Q: What is the target, and where does the binder sit?

A: It is a DUF2203 family protein from Actinomycetota, possibly a single domain of it. A 68-residue minibinder uses its first and third helices to cover a site made of target helices and nearby strands and loops. All structures here are computed, and the effect of each swap is inferred from those predictions, not measured.

Q: The target sequence is MDSDPVDRYFSVEQARAALPDIVEQAERLIDLRWRLADAQFDLQHAEAPDSSVPEAKALEARVHDIVEGFTQQGLQVKGVAPLLLDFPAQVEGREGLLCWLEREPDLAYWHPVELGFMGRRPIPD

The starting binder is MRRRRFRERIEASASVFRVLEQLAANGEGDEEAFERVAREQAEQTDNEEDLRVIFHFKLFYRLLAEFR

Predicted complex (target, then binder):
């Protein structure tokens, strides 16, 4: 018997309580993401030292581990650049996603599952 | 040379950053638009930092499928 694809739902309060730790992890990811992009850019333009290939591989693995960590916490990762994280939730009696885009100061937006990021609207508080 | 911090990079290439960030956030349905705009932005600049910002968004746009 296959398990449900959604591991858990968040209340708005639960998601907002989790956000500080999520933001800390997101800030690490963003730094690693730019470092990886610069390492790969340098490799493609033949300006990289010999040690750049193992460095790029290590950075890639660390990025992957953080993204996996978000998934293990029940989040959906909808993008990595920019980092776009969705918290499965029930909002206004329907299936929705509480939505956080990197650098947003708090968790303020949600969208119905079927509309995606373009359908973002304020969380009804 | 030390790599620039995120805030400094945003300030140096703000228009390129903002355009590509929005398109990438809008999702997979706009891949053709994302690629077209990224190419146009790269053609309009000789600034290395702009080129690095463009590269960053293109790199992770293509890698998104590996995280799903």
């Amino acid at each position: 018997m296959d398990s449900d694809p959604v591991d858990r739902y968040f209340s708005v309060e639960q998601a907002r309580a989790a956000l500080p730790d999520i933001v800390e992890q997101a800030e690490r990811l963003i730094d690693l993401r730019w470092r990886l992009a610069d390492a790969q850019f340098d490799l493609q333009h033949a300006e990289a030292p010999d040690s750049s290939v193992p460095e790029a591989k290590a950075l890639e693995a660390r990025v992957h581990d953080i993204v996996e960590g978000f998934t293990q916490q029940g989040l959906q990762v909808k993008g990595v650049a920019p980092l776009l994280l969705d918290f499965p939730a029930q909002v206004e009696g329907r299936e929705g996603l509480l939505c956080w885009l990197e650098r947003e100061p708090d968790l303020a937006y949600w969208h119905p599952v079927e509309l995606g990021f373009m359908g973002r609207r304020p969380i009804p508080d | 040379m030390r790599r620039r911090r995120f805030r400094e990079r945003i300030e140096a290439s703000a228009s390129v950053f903002r355009v590509l960030e929005q398109l990438a956030a809008n999702g997979e349905g706009d891949e053709e638009a994302f690629e077209r705009v990224a190419r146009e932005q790269a053609e309009q600049t000789d600034n290395e930092e702009d080129l690095r910002v463009i590269f960053h968004f293109k790199l992770f746009y293509r890698l998104l499928a590996e995280f799903r």

Each trial is compared with the template, the best design so far. What does R9Q+F55W do to the binder?

A: It is predicted to be severely damaging. R9, in the first helix, lies against target W34 and forms a salt bridge with D38, while neutral glutamine holds no steady contact. F55, in the third helix, touches target A37, Q40, F41 and Q44, but the bulkier tryptophan keeps only F41. Either loss could be responsible.

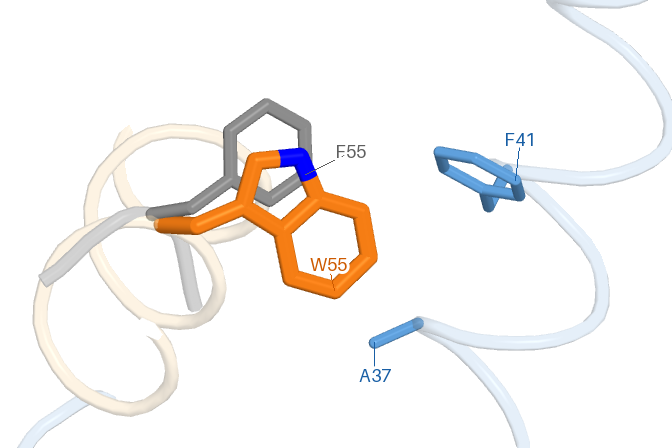
F55W beside target A37 and F41, with the old side chain in gray, the new one in orange and target residues in blue. In every panel, a dashed line is a polar contact in that particular model; the description keeps to bonds found in a majority of the models.

Q: What about F6I+R52A?

A: The pair underperforms badly in silico, with no reliable placement for the binder. In the template, F6 rests against target I30, W34 and R103, and R52 pairs with D38 and D42 while touching F41. An aromatic face and a positive charge disappear together, so their effects cannot be separated.

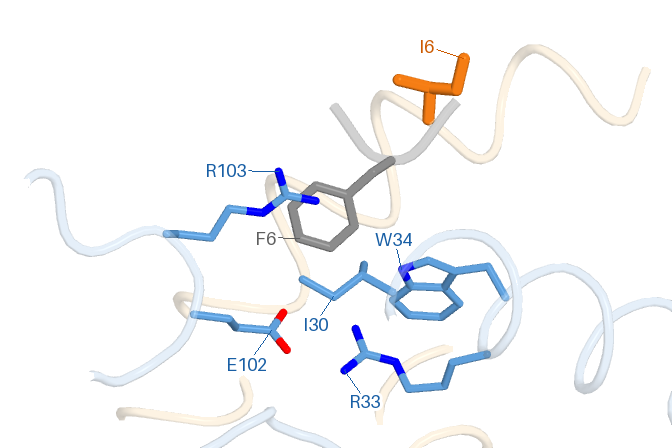
F6I near target I30, W34 and R103.

Q: How does I10G+H56Y fare?

A: It is predicted to diminish binding sharply, and the pose becomes uncertain. Binder I10 touches target R103, while H56 hydrogen-bonds to R33 and lies against W34 and A37. Glycine removes a side chain and tends to loosen helices, and tyrosine needs more room than histidine. Neither swap can be singled out.

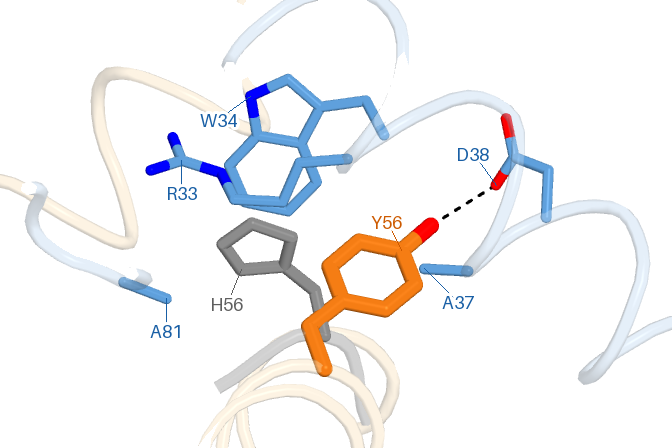
H56Y near target R33, W34 and A37.

Q: And E21F+F57A?

A: This is predicted to be highly damaging. Binder E21 touches target P82, close to the like-charged E102, and F57 meets A81. Removing that repulsion might seem useful, but the pair also adds a ring at one position and deletes one at the other, and no dependable pose emerges.

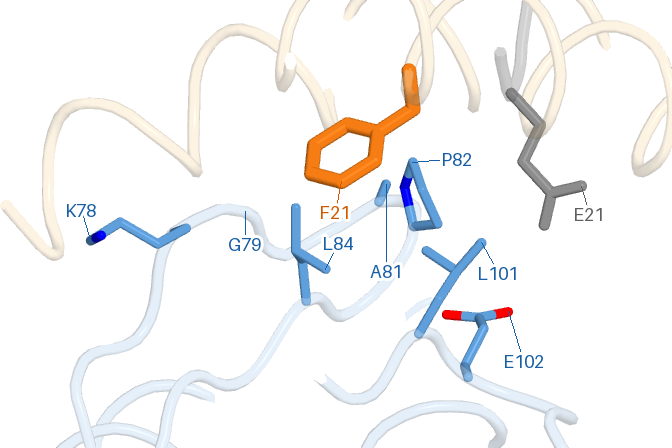
E21F near target A81, P82 and E102.

Q: What happens with R3F+R52G?

A: It underperforms by a wide margin in silico, without a trustworthy pose. Both binder arginines form salt bridges with target D38 and D42. Losing them plausibly leaves this acidic patch short of partners, though glycine may also weaken the third helix.

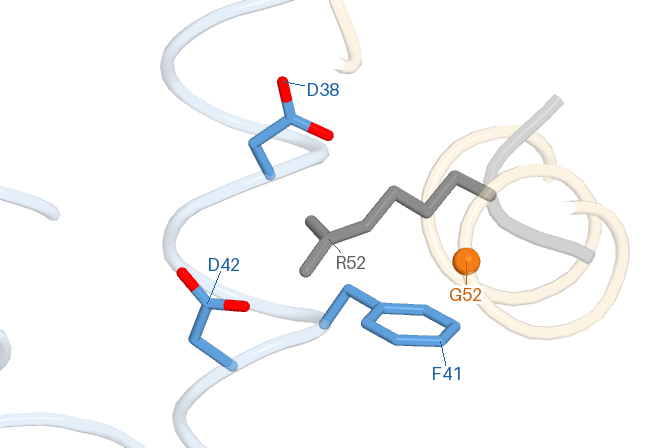
R52G near target D38, F41 and D42.

Q: What does E21D do alone?

A: It is predicted to diminish binding greatly. Aspartate keeps the charge but is shorter and less suited to a helix. It might miss glutamate's contact with target P82, but the pose is too uncertain to tell.

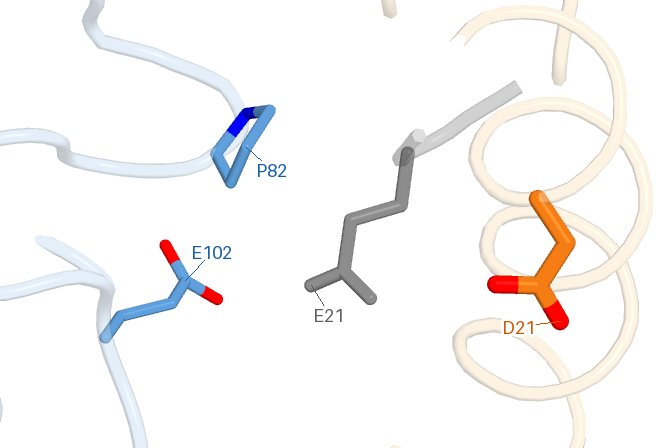
E21D near target P82 and E102.

Q: And F57V alone?

A: Valine is predicted to be very damaging, leaving no credible pose. Binder F57 reaches target A81, and a short, branched side chain may fail to fill that space or to support the helix. Being hydrophobic is apparently not enough here.

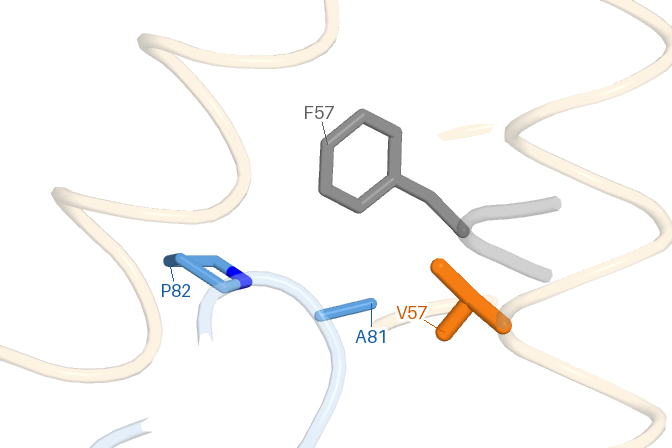
F57V near target A81 and P82.

Q: What comes of A24E+F67M?

A: The design underperforms heavily in silico, and its placement is unresolved. Binder A24 only grazes target A81 and P82, while F67, late in the third helix, lies against H64, V67 and V80. A charge beside nonpolar residues could be costly, as could trading a rigid ring for a flexible chain.

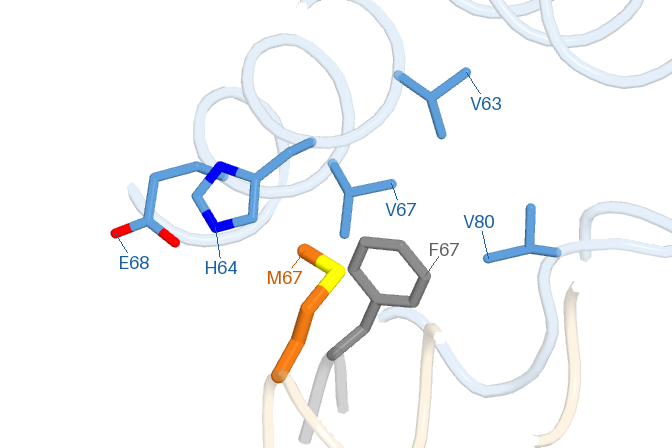
F67M near target H64, V67 and V80.

Q: What about A25L, in the first helix?

A: It is predicted to boost binding and becomes the template. Alanine touches target P82 and F117, and leucine keeps both while reaching L101, which suggests that it fills a hydrophobic hollow more completely. Elsewhere, binder L63 meets target H64 and binder L64 meets V77. Binder E21 and E66 are no longer close to target acids, although F6 loses target I30.

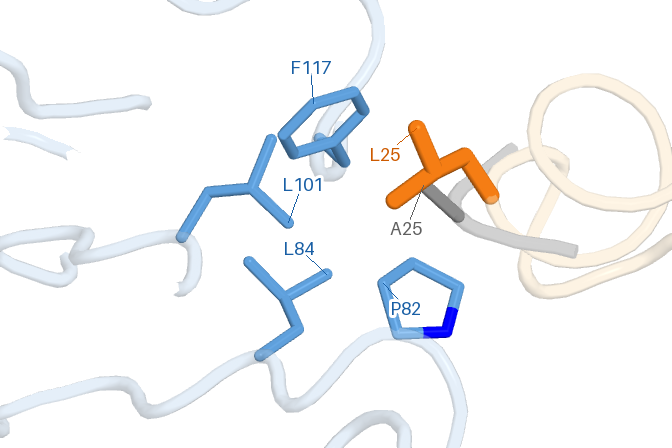
A25L among target P82, L84, L101 and F117.

Q: How does R3V+L25F compare with that?

A: It is predicted to be strongly damaging. In this template, binder R3 forms a salt bridge with target E27, whereas valine finds no steady partner. F25 keeps leucine's neighbors and adds target L84, but binder L63 loses H64. The extra reach brings no net gain, and either swap may be at fault.

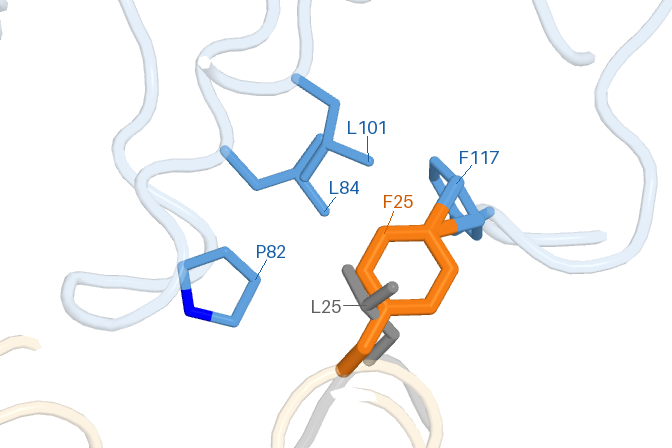
L25F among target P82, L84, L101 and F117.

Q: And E48M+L59F, both in the third helix?

A: A steep drop in binding is predicted. Methionine touches target F41 just as glutamate does. At binder position 59, the ring keeps target Q40 but trades A37 for L36. Binder V53, L63 and L64 lose contacts while H56 and F60 gain some, hinting that the helix settles differently, though the cause cannot be pinned on one swap.

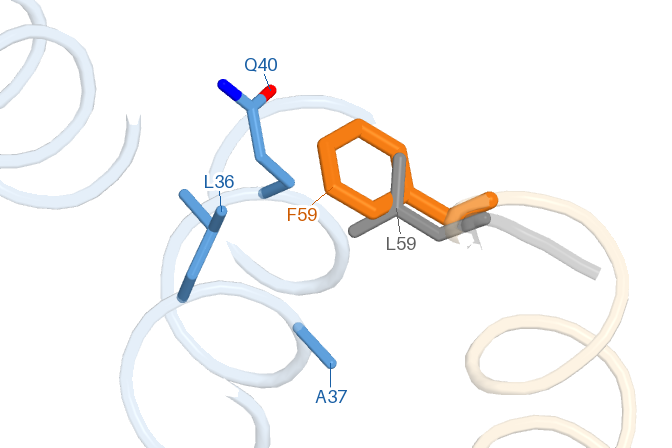
L59F near target L36, A37 and Q40.

Q: What does L25Y do by itself?

A: Tyrosine underperforms drastically in silico. It touches the same target residues as leucine, P82, L101 and F117, while binder L64 loses V77. A polar-tipped ring may suit this oily hollow poorly, but the contacts explain little of so large a drop.

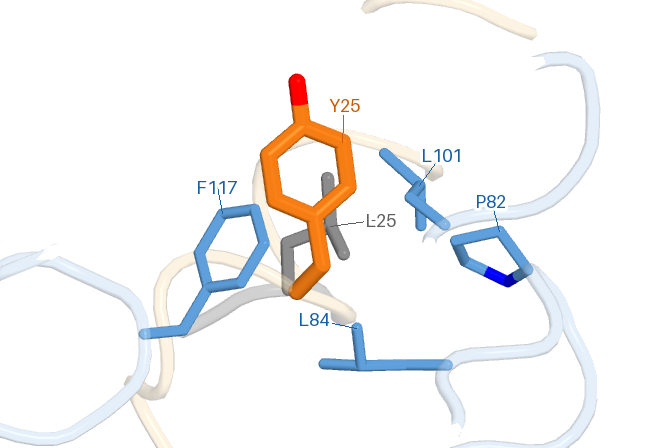
L25Y among target P82, L101 and F117.

Q: How about H56K?

A: Lysine is predicted to diminish binding severely. It keeps target W34 and A37 and gains a salt bridge with D38, but loses histidine's hydrogen bond and contact with R33. Binder F6, R9 and L51 also shed contacts, despite gains at E28 and F60. A ring that can hydrogen-bond seems to serve better here than another positive charge.

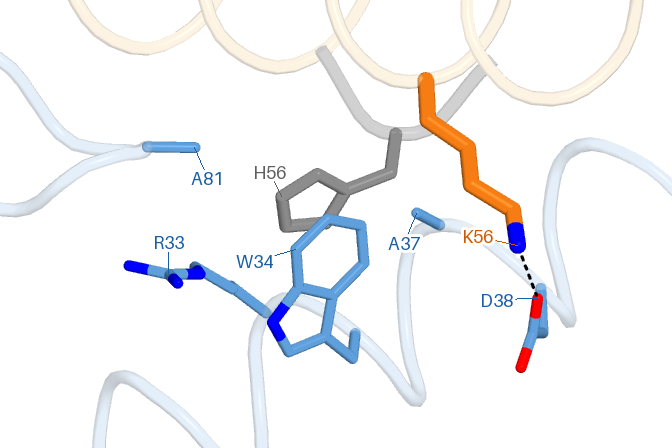
H56K near target R33, W34, A37 and D38.

Q: And R52H?

A: It is predicted to be damaging. Histidine still touches target F41, but a hydrogen bond to D38 replaces the salt bridges with D38 and D42. Binder L59, L63 and L64 lose contacts too. Arginine's reach and charge probably suit this acidic patch better.

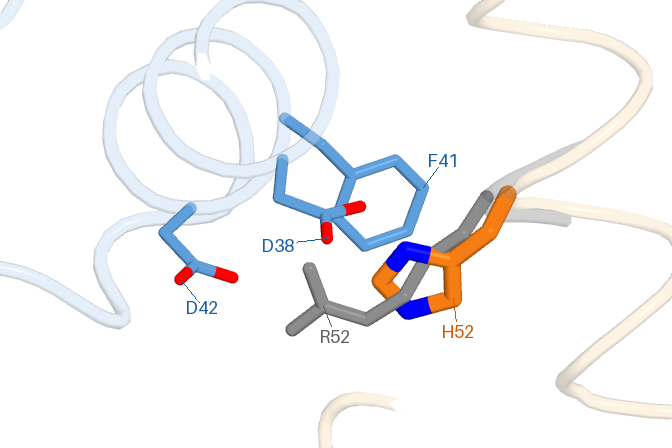
R52H near target D38, F41 and D42.

Q: What happens with L25W?

A: It underperforms in silico. Tryptophan keeps target P82 and L101 and adds L84, but gives up F117. Binder F17, L63 and L64 lose contacts, while F67 gains target V80. It fares less badly than the smaller tyrosine, so size alone cannot explain this position.

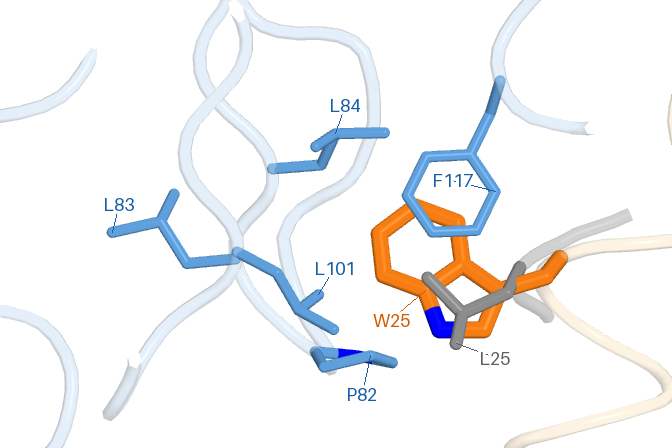
L25W among target P82, L84, L101 and F117.

Q: What of E48N+F55L?

A: The pair is predicted to diminish binding. Binder N48 only brushes target F41, which glutamate touches more fully. L55 keeps target Q40, F41 and Q44 but misses A37. Both side chains are smaller, so thinner coverage of this helix face is a plausible cause.

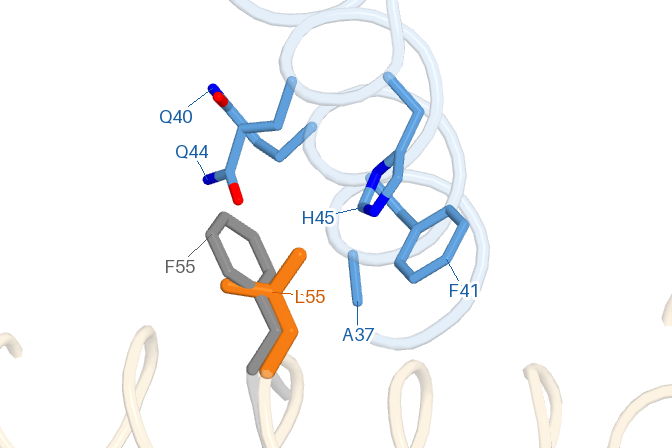
F55L near target A37, Q40, F41 and Q44.

Q: How does M1S+H56Y fare?

A: It is predicted to be advantageous and becomes the template. Neither residue at the binder's flexible start has a steady target contact. Y56 preserves the hydrogen bond to target R33 and the contacts with W34 and A37, then extends to A81. Binder E28 and R52 gain salt bridges with target K78 and E47, and R2 meets R35, while F6, F17 and L25 lose R103, W34 and L101, respectively.

Tyrosine is the likelier contributor, but it is never tested alone. The result suggests that I10G causes the earlier pair's trouble, although the template also differs.

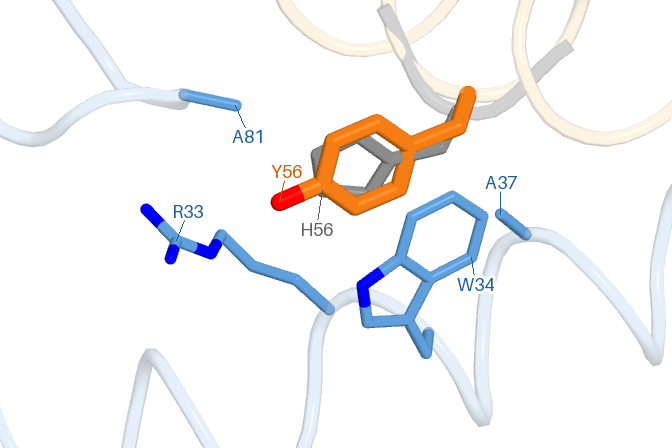
H56Y among target R33, W34, A37 and A81.

Q: And L25R+E66R?

A: This is predicted to be deeply damaging, with no convincing pose. Binder L25 sits against target P82 and F117, while E66 only skims H64. Putting a charge in that nonpolar hollow is a likely cost, but the charge reversal at position 66 could also matter.

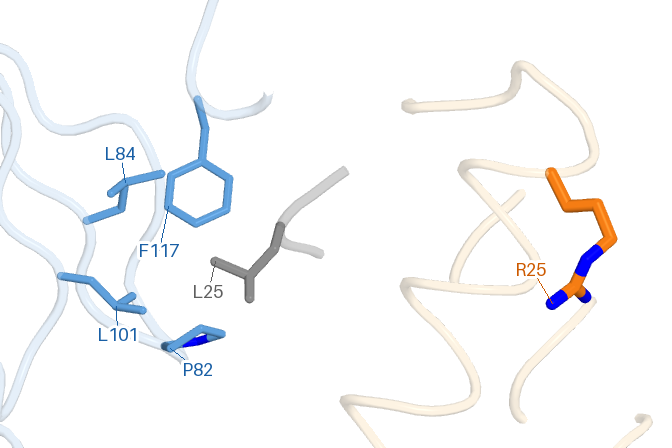
L25R near target P82, L101 and F117.

Q: Which design is best overall?

A: The one carrying M1S+A25L+H56Y. It far outperforms the starting binder in silico, and its interface is predicted with confidence.

Its sequence is SRRRRFRERIEASASVFRVLEQLALNGEGDEEAFERVAREQAEQTDNEEDLRVIFYFKLFYRLLAEFR

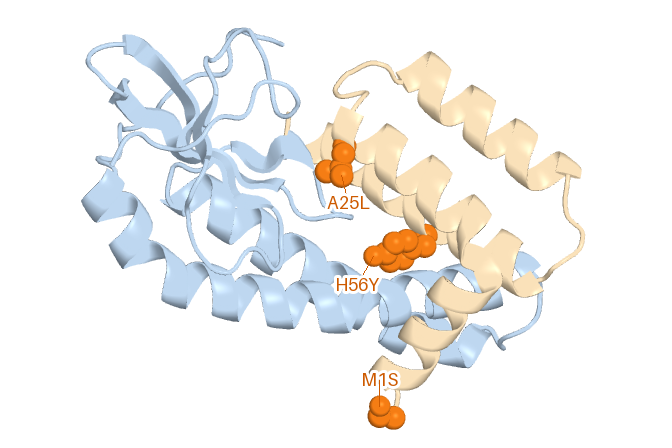
The final complex, with the target in pale blue, the binder in pale orange and side chains that differ from the start as orange spheres.

Q: What does this target want from a binder?

A: The predictions favor leucine at binder position 25, against target P82 and F117, and a hydrogen-bonding ring at 56, beside target R33 and W34, with tyrosine in the best design. They favor arginine at 52 for target D38 and D42, phenylalanine at 57 against A81, and glutamate over aspartate at 21.

Evidence from paired swaps is less direct, but supports keeping binder F6 and R9 by target W34, F55 and L59 along the A37 and Q40 face, and F67 by H64. Binder F60, L63 and L64, never swapped, cover the nonpolar surface around target V80.

The predictions argue against aromatic or positively charged side chains at 25, lysine at 56, shrinking 52 or 57, and probably glycine within the helices. An added contact or salt bridge is no sure gain when established contacts are lost with it.